The target is a DUF1287 domain-containing protein.

Target sequence: MPNLRRFFERHNSSIAVTSLESDYLPGDIVSWVLSNGLTHIGIVSSNKIKGGANRYYIVHNIGAGQVYEDCLFQFKITGHYRYEP

Starting nanobody, numbered sequentially: QVQLVESGGGLVQPGGSLRLSCAASGSGFIYNGVGWYRQAPGKQRELVAHITYGGRTNYADSVKGRFTISRDNAKNTVYLQMNSLKPEDTAVYYCNEAPYYGSTITSGYGGLSNSWGQGTQVTVSS

Here is the predicted structure of the unmutated complex.
Amino acid sequence: MPNLRRFFERHNSSIAVTSLESDYLPGDIVSWVLSNGLTHIGIVSSNKIKGGANRYYIVHNIGAGQVYEDCLFQFKITGHYRYEP
Amino acid sequence: QVQLVESGGGLVQPGGSLRLSCAASGSGFIYNGVGWYRQAPGKQRELVAHITYGGRTNYADSVKGRFTISRDNAKNTVYLQMNSLKPEDTAVYYCNEAPYYGSTITSGYGGLSNSWGQGTQVTVSS
């Protein structure tokens, strides 16, 4: 969806894409590009990764349904968005 | 058709080092995590190292401390530095886009290709 970035930037605060896991907080929306060129989207969950990490599982849909996955940095991040009241 | 191509293998004495490279064969970009695998004759292919696009790494216990996986996303290339090589490291080494350890993401999800390359032979012998 080439217009998804523009939609979020029009209606929410776009946040800098960083390599710092603590910048990605529960409720944030993250977009990635995959090697096949498709855009992939997920939501940062409230389920923190065990073992002292400062990141959370991602809720996303990978074709077989909604799953929780430690995939924040698995793919190239292309967007980061947060709702601001 | 784009695929990942392995290179850098060879014959080396025990205790020696080799650096393997994994690059896309065409204009495709590797935006996914990448695993290095090896297959010795008569054995199943096994994952030895994995790196996410963001640089998080995981290793099989048998290579931890001796092998280092890295990536240069600007050069669209993933590397495996193999130090302190042992005869039991002798195998054909392959790279492939793969989920990280313990992932529910299916192999090949969003990847350039879901087929294996020819691999690169590593032989550790005195």

All structures and effects on binding here are computed estimates, untested by experiment.

## Step 1: P99V

The binder's Pro99 only grazes target Gln74. Might P99V be expected to bind more poorly?

Yes, poorer binding is expected. Valine rests against target Gln74 and Phe75, but the binder's neighboring Ala98 and Tyr100 lose hydrogen bonds, which may outweigh that gain.

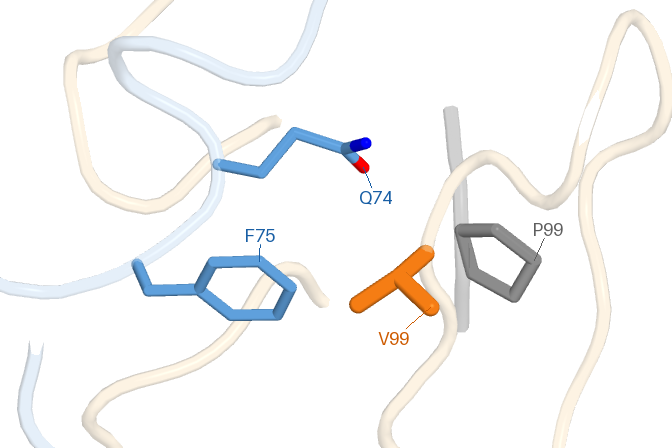
P99V beside target Gln74 and Phe75, with the old side chain gray, the new one orange and target residues blue. In every panel, a dashed line is a polar contact in that particular model; a bond that most other predictions lack is treated as absent in the text.

## Step 2: Y53K, A98V, Y100K

Binder Tyr53 lies against target Phe75 and Lys76, Ala98's backbone bonds to target Gln74, and Tyr100 contacts target Glu69 through Cys71. Do these replacements make a better binder?

No, a far worse one is predicted, with no reliable placement. Losing aromatic packing may contribute.

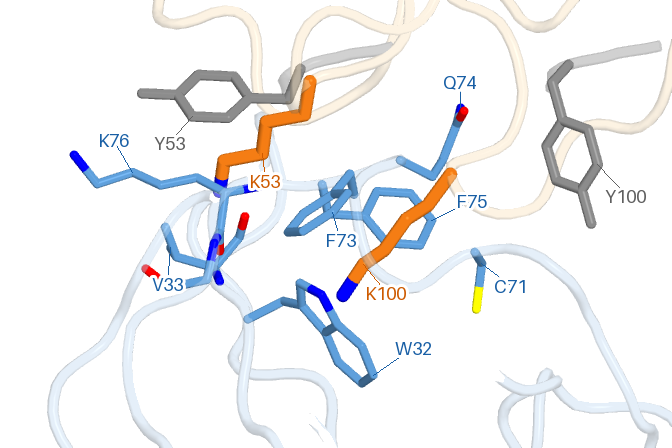
Y100K and Y53K overlaid on the parent's pose, near target Cys71, Phe75 and Lys76.

## Step 3: F29I, Y100T, G102H

In the binder, Phe29's backbone bonds to target Ser35, Tyr100 bonds to target Glu69, and Gly102 has no steady partner. Judge this variant: does predicted binding drop?

Yes, it drops steeply, and the model cannot settle on a complex. No single replacement can be blamed.

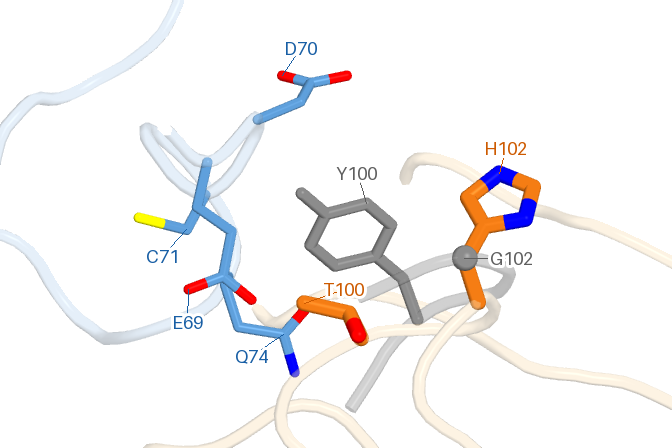
Y100T and G102H near target Glu69, Asp70, Cys71 and Gln74.

## Step 4: I105R

Binder Ile105 nestles among target His60, Ile62, Glu69 and Phe75. How does binding shift, if at all, with arginine?

It shifts far downward in the prediction, leaving the pose uncertain. Despite the nearby glutamate, this largely nonpolar patch probably cannot accommodate a long, charged side chain.

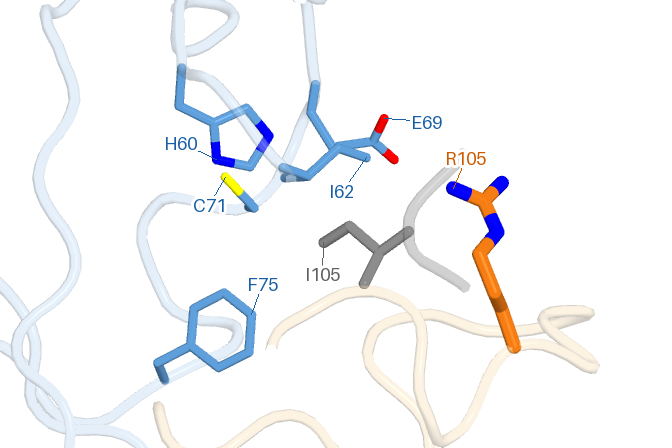
I105R overlaid on the parent's pose, among target His60, Ile62, Glu69 and Phe75.

## Step 5: F29S

Binder Phe29 holds target Ser35 through its backbone. Should F29S bind worse than the parent?

Yes, worse, by prediction. Serine hardly reaches target Ser35, and binder Asn32 loses bonds to that residue too. Perhaps the ring helps shape CDR1 in this parent.

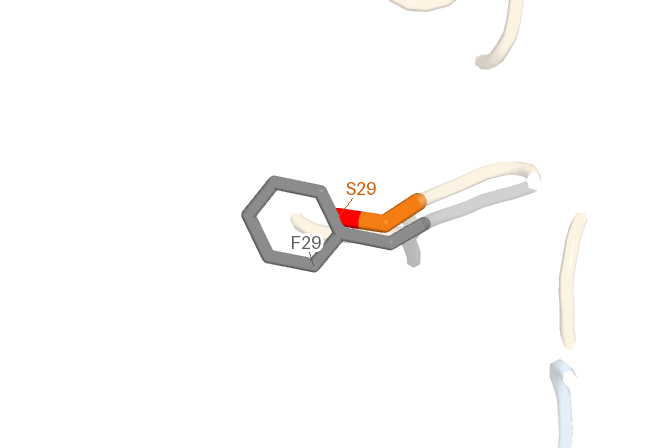
F29S, with no target residue close enough to draw.

## Step 6: G33A, T104V, Y109W

Binder Gly33 and Thr104 bond to target Gln74 and Glu69 respectively, while Tyr109 meets target Leu34, His40, Ile62 and Phe75. Might this variant bind more poorly?

Yes, much poorer binding is expected, without a dependable pose. Crowding or lost hydroxyl groups could be responsible.

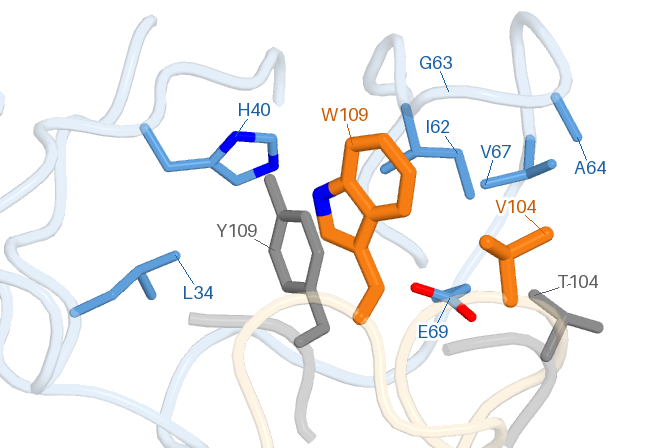
Y109W and T104V near target Leu34, His40, Ile62 and Glu69.

## Step 7: P99V, Y100I, S103G

Binder Pro99 brushes target Gln74, while Tyr100 and Ser103 hydrogen-bond to target Glu69. Does this combination make a better binder?

Yes, the model says it does, and it becomes the parent. Val99 meets target Phe75, Ile100 packs against and backbone-bonds to target Gln74, and Gly103's backbone bonds to target Glu69. Binder Tyr101 now reaches target His60 and Ile62. Since P99V alone fares worse, its companions probably let CDR3 rearrange.

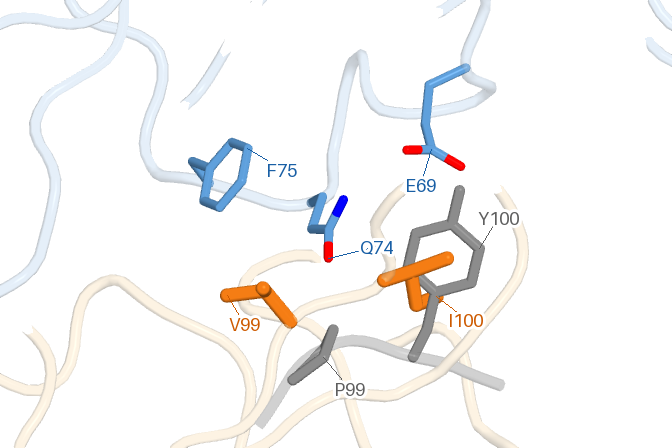
Y100I and P99V near target Glu69, Gln74 and Phe75, with the old binder overlaid on the new pose.

## Step 8: Y31R, Y53W, Y101T

Binder Tyr31 and Tyr53 flank target Lys76, while Tyr101 lies along the target's His60 to Val67 stretch. Does predicted binding drop when all three change?

Yes, drastically, and no trustworthy complex emerges. Disturbing several aromatic contacts together is a likely cause.

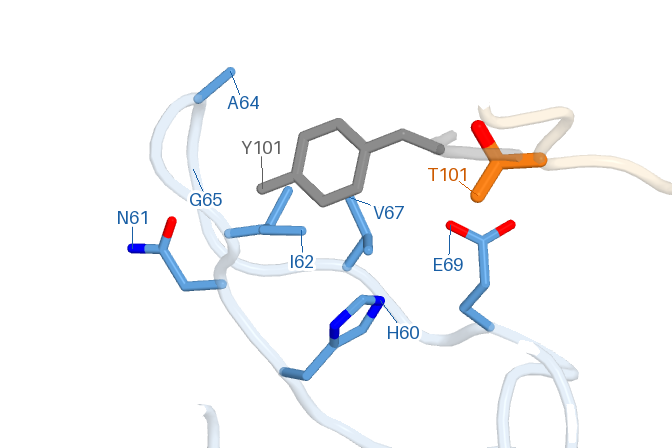
Y101T overlaid on the parent's pose, near target His60, Asn61, Ile62 and Val67.

## Step 9: I100N

Binder Ile100 engages target Gln74 by both packing and a backbone hydrogen bond. Can you tell how binding shifts with asparagine?

It shifts downward in the model. The bond survives, but the packing goes, and binder Tyr101 loses target Ala64 and Gly65. Nonpolar bulk here may help position the loop.

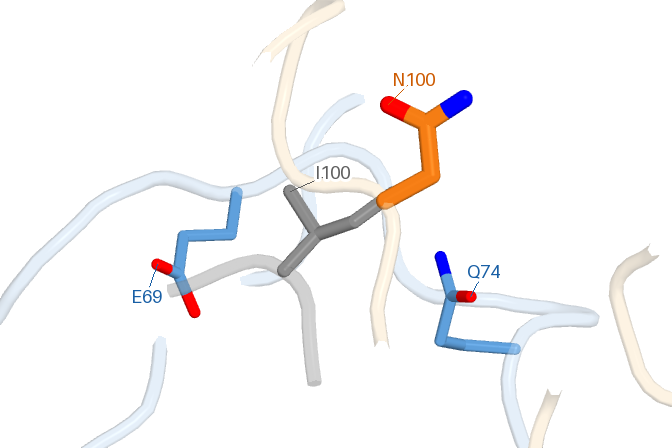
I100N beside target Glu69 and Gln74.

## Step 10: T52V, G54A, Y101F

Binder Thr52 touches target Gln74, Gly54 bonds to target Phe73, and Tyr101 bonds to target Asn61 and nearby backbone. Should this variant bind worse than the parent?

Yes, it is predicted to. Val52 and Ala54 gain packing against target Phe73, but Phe101 leaves the tyrosine's site for target Glu69. The missing hydroxyl plausibly matters, though it is not tested alone.

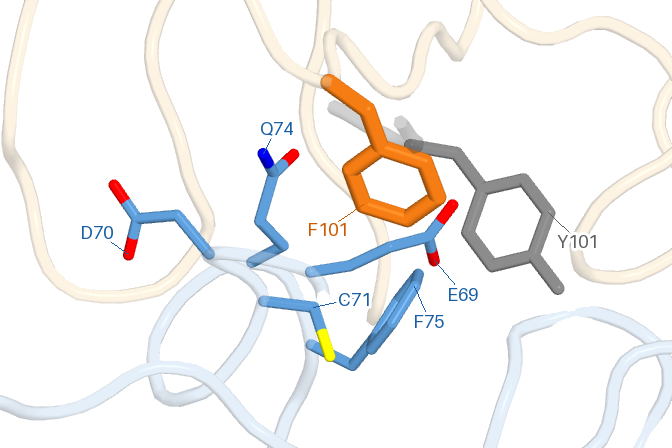
Y101F near target Glu69, Cys71 and Phe75, with the old binder overlaid on the new pose.

## Step 11: F29Y, Y53V, Y109V

Binder Phe29 bonds to target Ser35, Tyr53 covers target Phe75 and Lys76, and Tyr109 touches target Ile62 and Ala64. Might we expect poorer binding?

Yes, far poorer binding is expected, with no clear docking position. The valines may be too short to stand in for the rings.

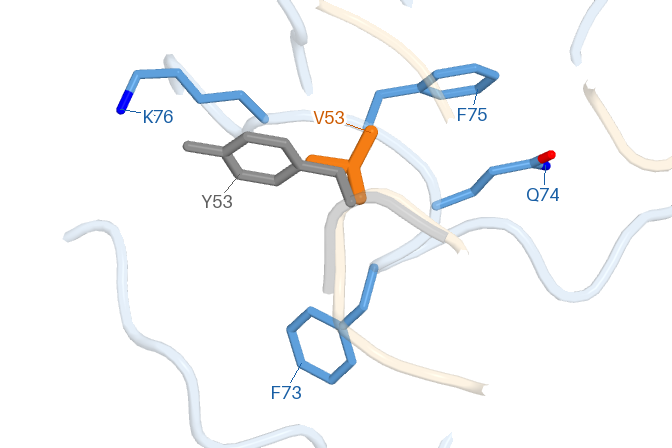
Y53V overlaid on the parent's pose, beside target Phe73 through Lys76.

## Step 12: G110A

Binder Gly110 skims target Asn36 and Ile62. Does alanine make this a better binder?

No, predicted binding is about the same, so the parent stays. Alanine only brushes target Ile62, and its methyl group apparently adds little.

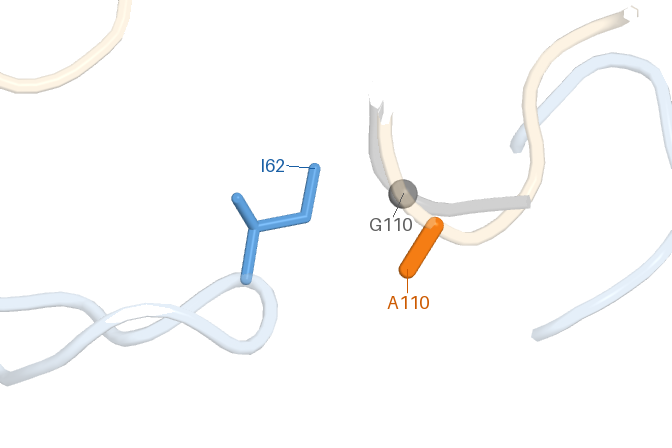
G110A beside target Ile62.

## Step 13: G33P

Binder Gly33 now makes only faint contact with target Gln74. Judge G33P: does binding drop?

No, predicted binding climbs, and the replacement is kept. Proline presses against target Gln74 and Phe75, while binder Tyr109 regains target Leu34 and His40. The proline ring probably fills spare room and may stiffen CDR1.

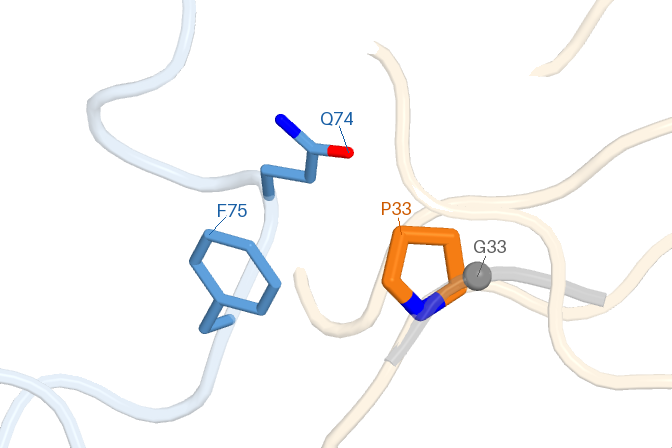
G33P beside target Gln74 and Phe75.

## Step 14: F29S, T52I, S107P

In the binder, Phe29 grazes target Ser35, Thr52 touches target Gln74, and Ser107 has no lasting contact. Which way, if any, does binding shift?

It shifts upward in the prediction, and all three carry forward. Ile52 adds packing against target Phe73, a plausible nonpolar gain. Ser29, unfavorable alone earlier, bonds through its backbone to target Ser35, while Pro107 finds no steady partner.

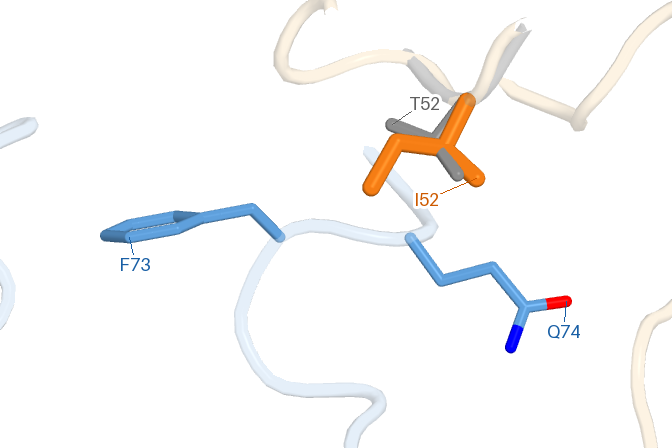
T52I beside target Phe73 and Gln74.

## Step 15: Y31F, Y53L, L112R

Binder Tyr31 covers target Val33 through Ser35, Tyr53 meets target Phe75 and Lys76, and Leu112 skims target Ser35 and Asn36. Should this variant bind worse than the parent?

Yes, far worse by prediction. With no credible pose, contacts cannot tell us why.

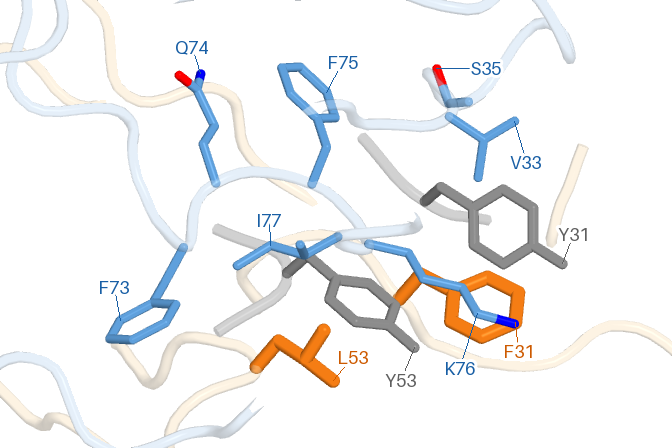
Y31F and Y53L near target Val33, Ser35, Phe75 and Lys76.

## Step 16: Y101T, G103L, Y109Q

Binder Tyr101 and Tyr109 share target Ile62 and Gly63, and Gly103's backbone bonds to target Glu69. Might these replacements weaken binding?

Yes, weaker binding is expected. None of the new residues keeps a steady contact, suggesting that this part of CDR3 lets go.

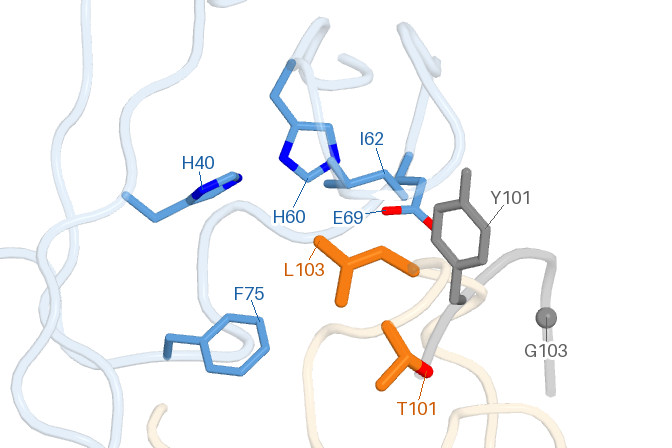
Y101T and G103L near target His60, Ile62 and Glu69, with the old binder overlaid on the new pose.

## Step 17: Y101E

Binder Tyr101 lies against target His60 through Gly63 and Val67, bonding to target Asn61, Gly65 and Glu69. Does glutamate make a better binder?

No, a worse one in the model. Glu101 scarcely meets target Glu69, and binder Gly103 loses its bond there. Lost ring packing is the likely cost, perhaps compounded by charge repulsion.

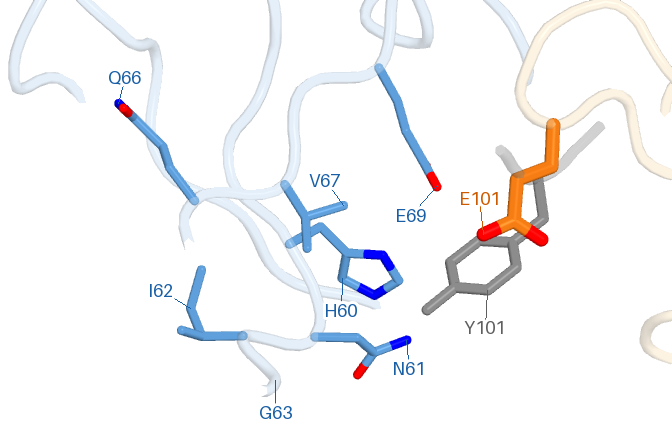
Y101E near target His60, Asn61, Ile62, Val67 and Glu69.

## Step 18: I52T

Binder Ile52 spans target Phe73 and Gln74. Judge the return to threonine: does binding drop?

Yes, predicted binding drops. Threonine keeps target Gln74 but loses Phe73, with no other contact changes. This isolates isoleucine's contribution, probably its longer nonpolar reach.

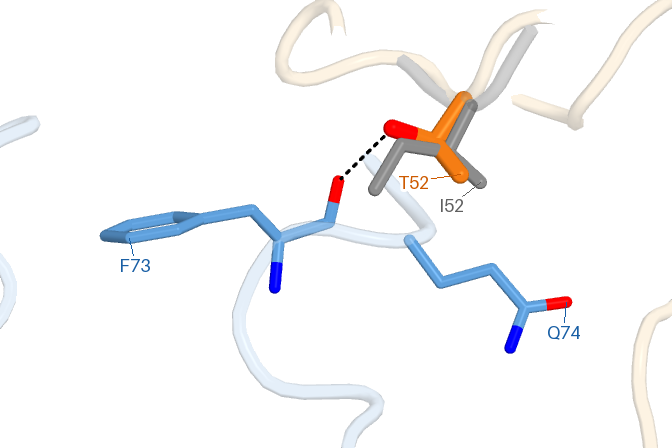
I52T beside target Phe73 and Gln74.

## What the predictions favor

The best design comes from step 14 and is predicted to bind far better than the start. It carries F29S, G33P, T52I, P99V, Y100I, S103G and S107P.

Final sequence: QVQLVESGGGLVQPGGSLRLSCAASGSGSIYNPVGWYRQAPGKQRELVAHIIYGGRTNYADSVKGRFTISRDNAKNTVYLQMNSLKPEDTAVYYCNEAVIYGGTITPGYGGLSNSWGQGTQVTVSS

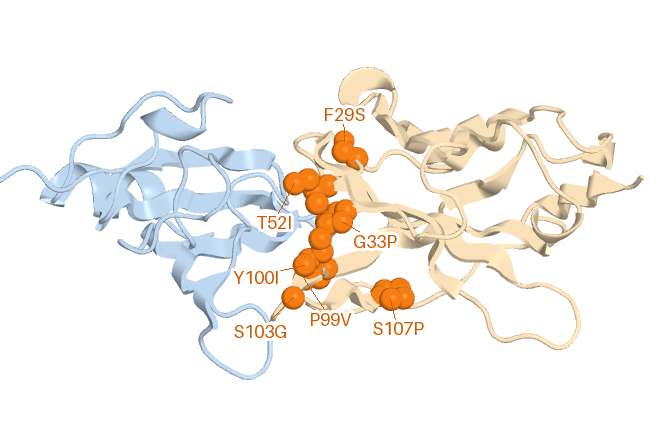
The final complex, with the target pale blue, the binder pale orange and side chains that differ from the start as orange spheres.

Against target Phe73, Gln74 and Phe75, the predictions favor nonpolar binder side chains: Pro33, Ile52 and Ile100, each supported by a single replacement, and Val99 only in combination. Along target His60 to Glu69, they favor binder Tyr101, which offers both a ring and a hydroxyl, followed by glycines whose backbones bond to the glutamate. Target Ser35 takes hydrogen bonds from binder Ser29, Tyr31, Asn32 and Glu97, and target Asp70 pairs with binder Arg56.

They also favor keeping the binder's Tyr31, Tyr53 and Tyr109, although these are only ever replaced alongside other residues. They disfavor putting charge into the packing around target Ile62, shortening the binder's contacting aromatics, and placing small polar side chains at binder positions 52 and 100.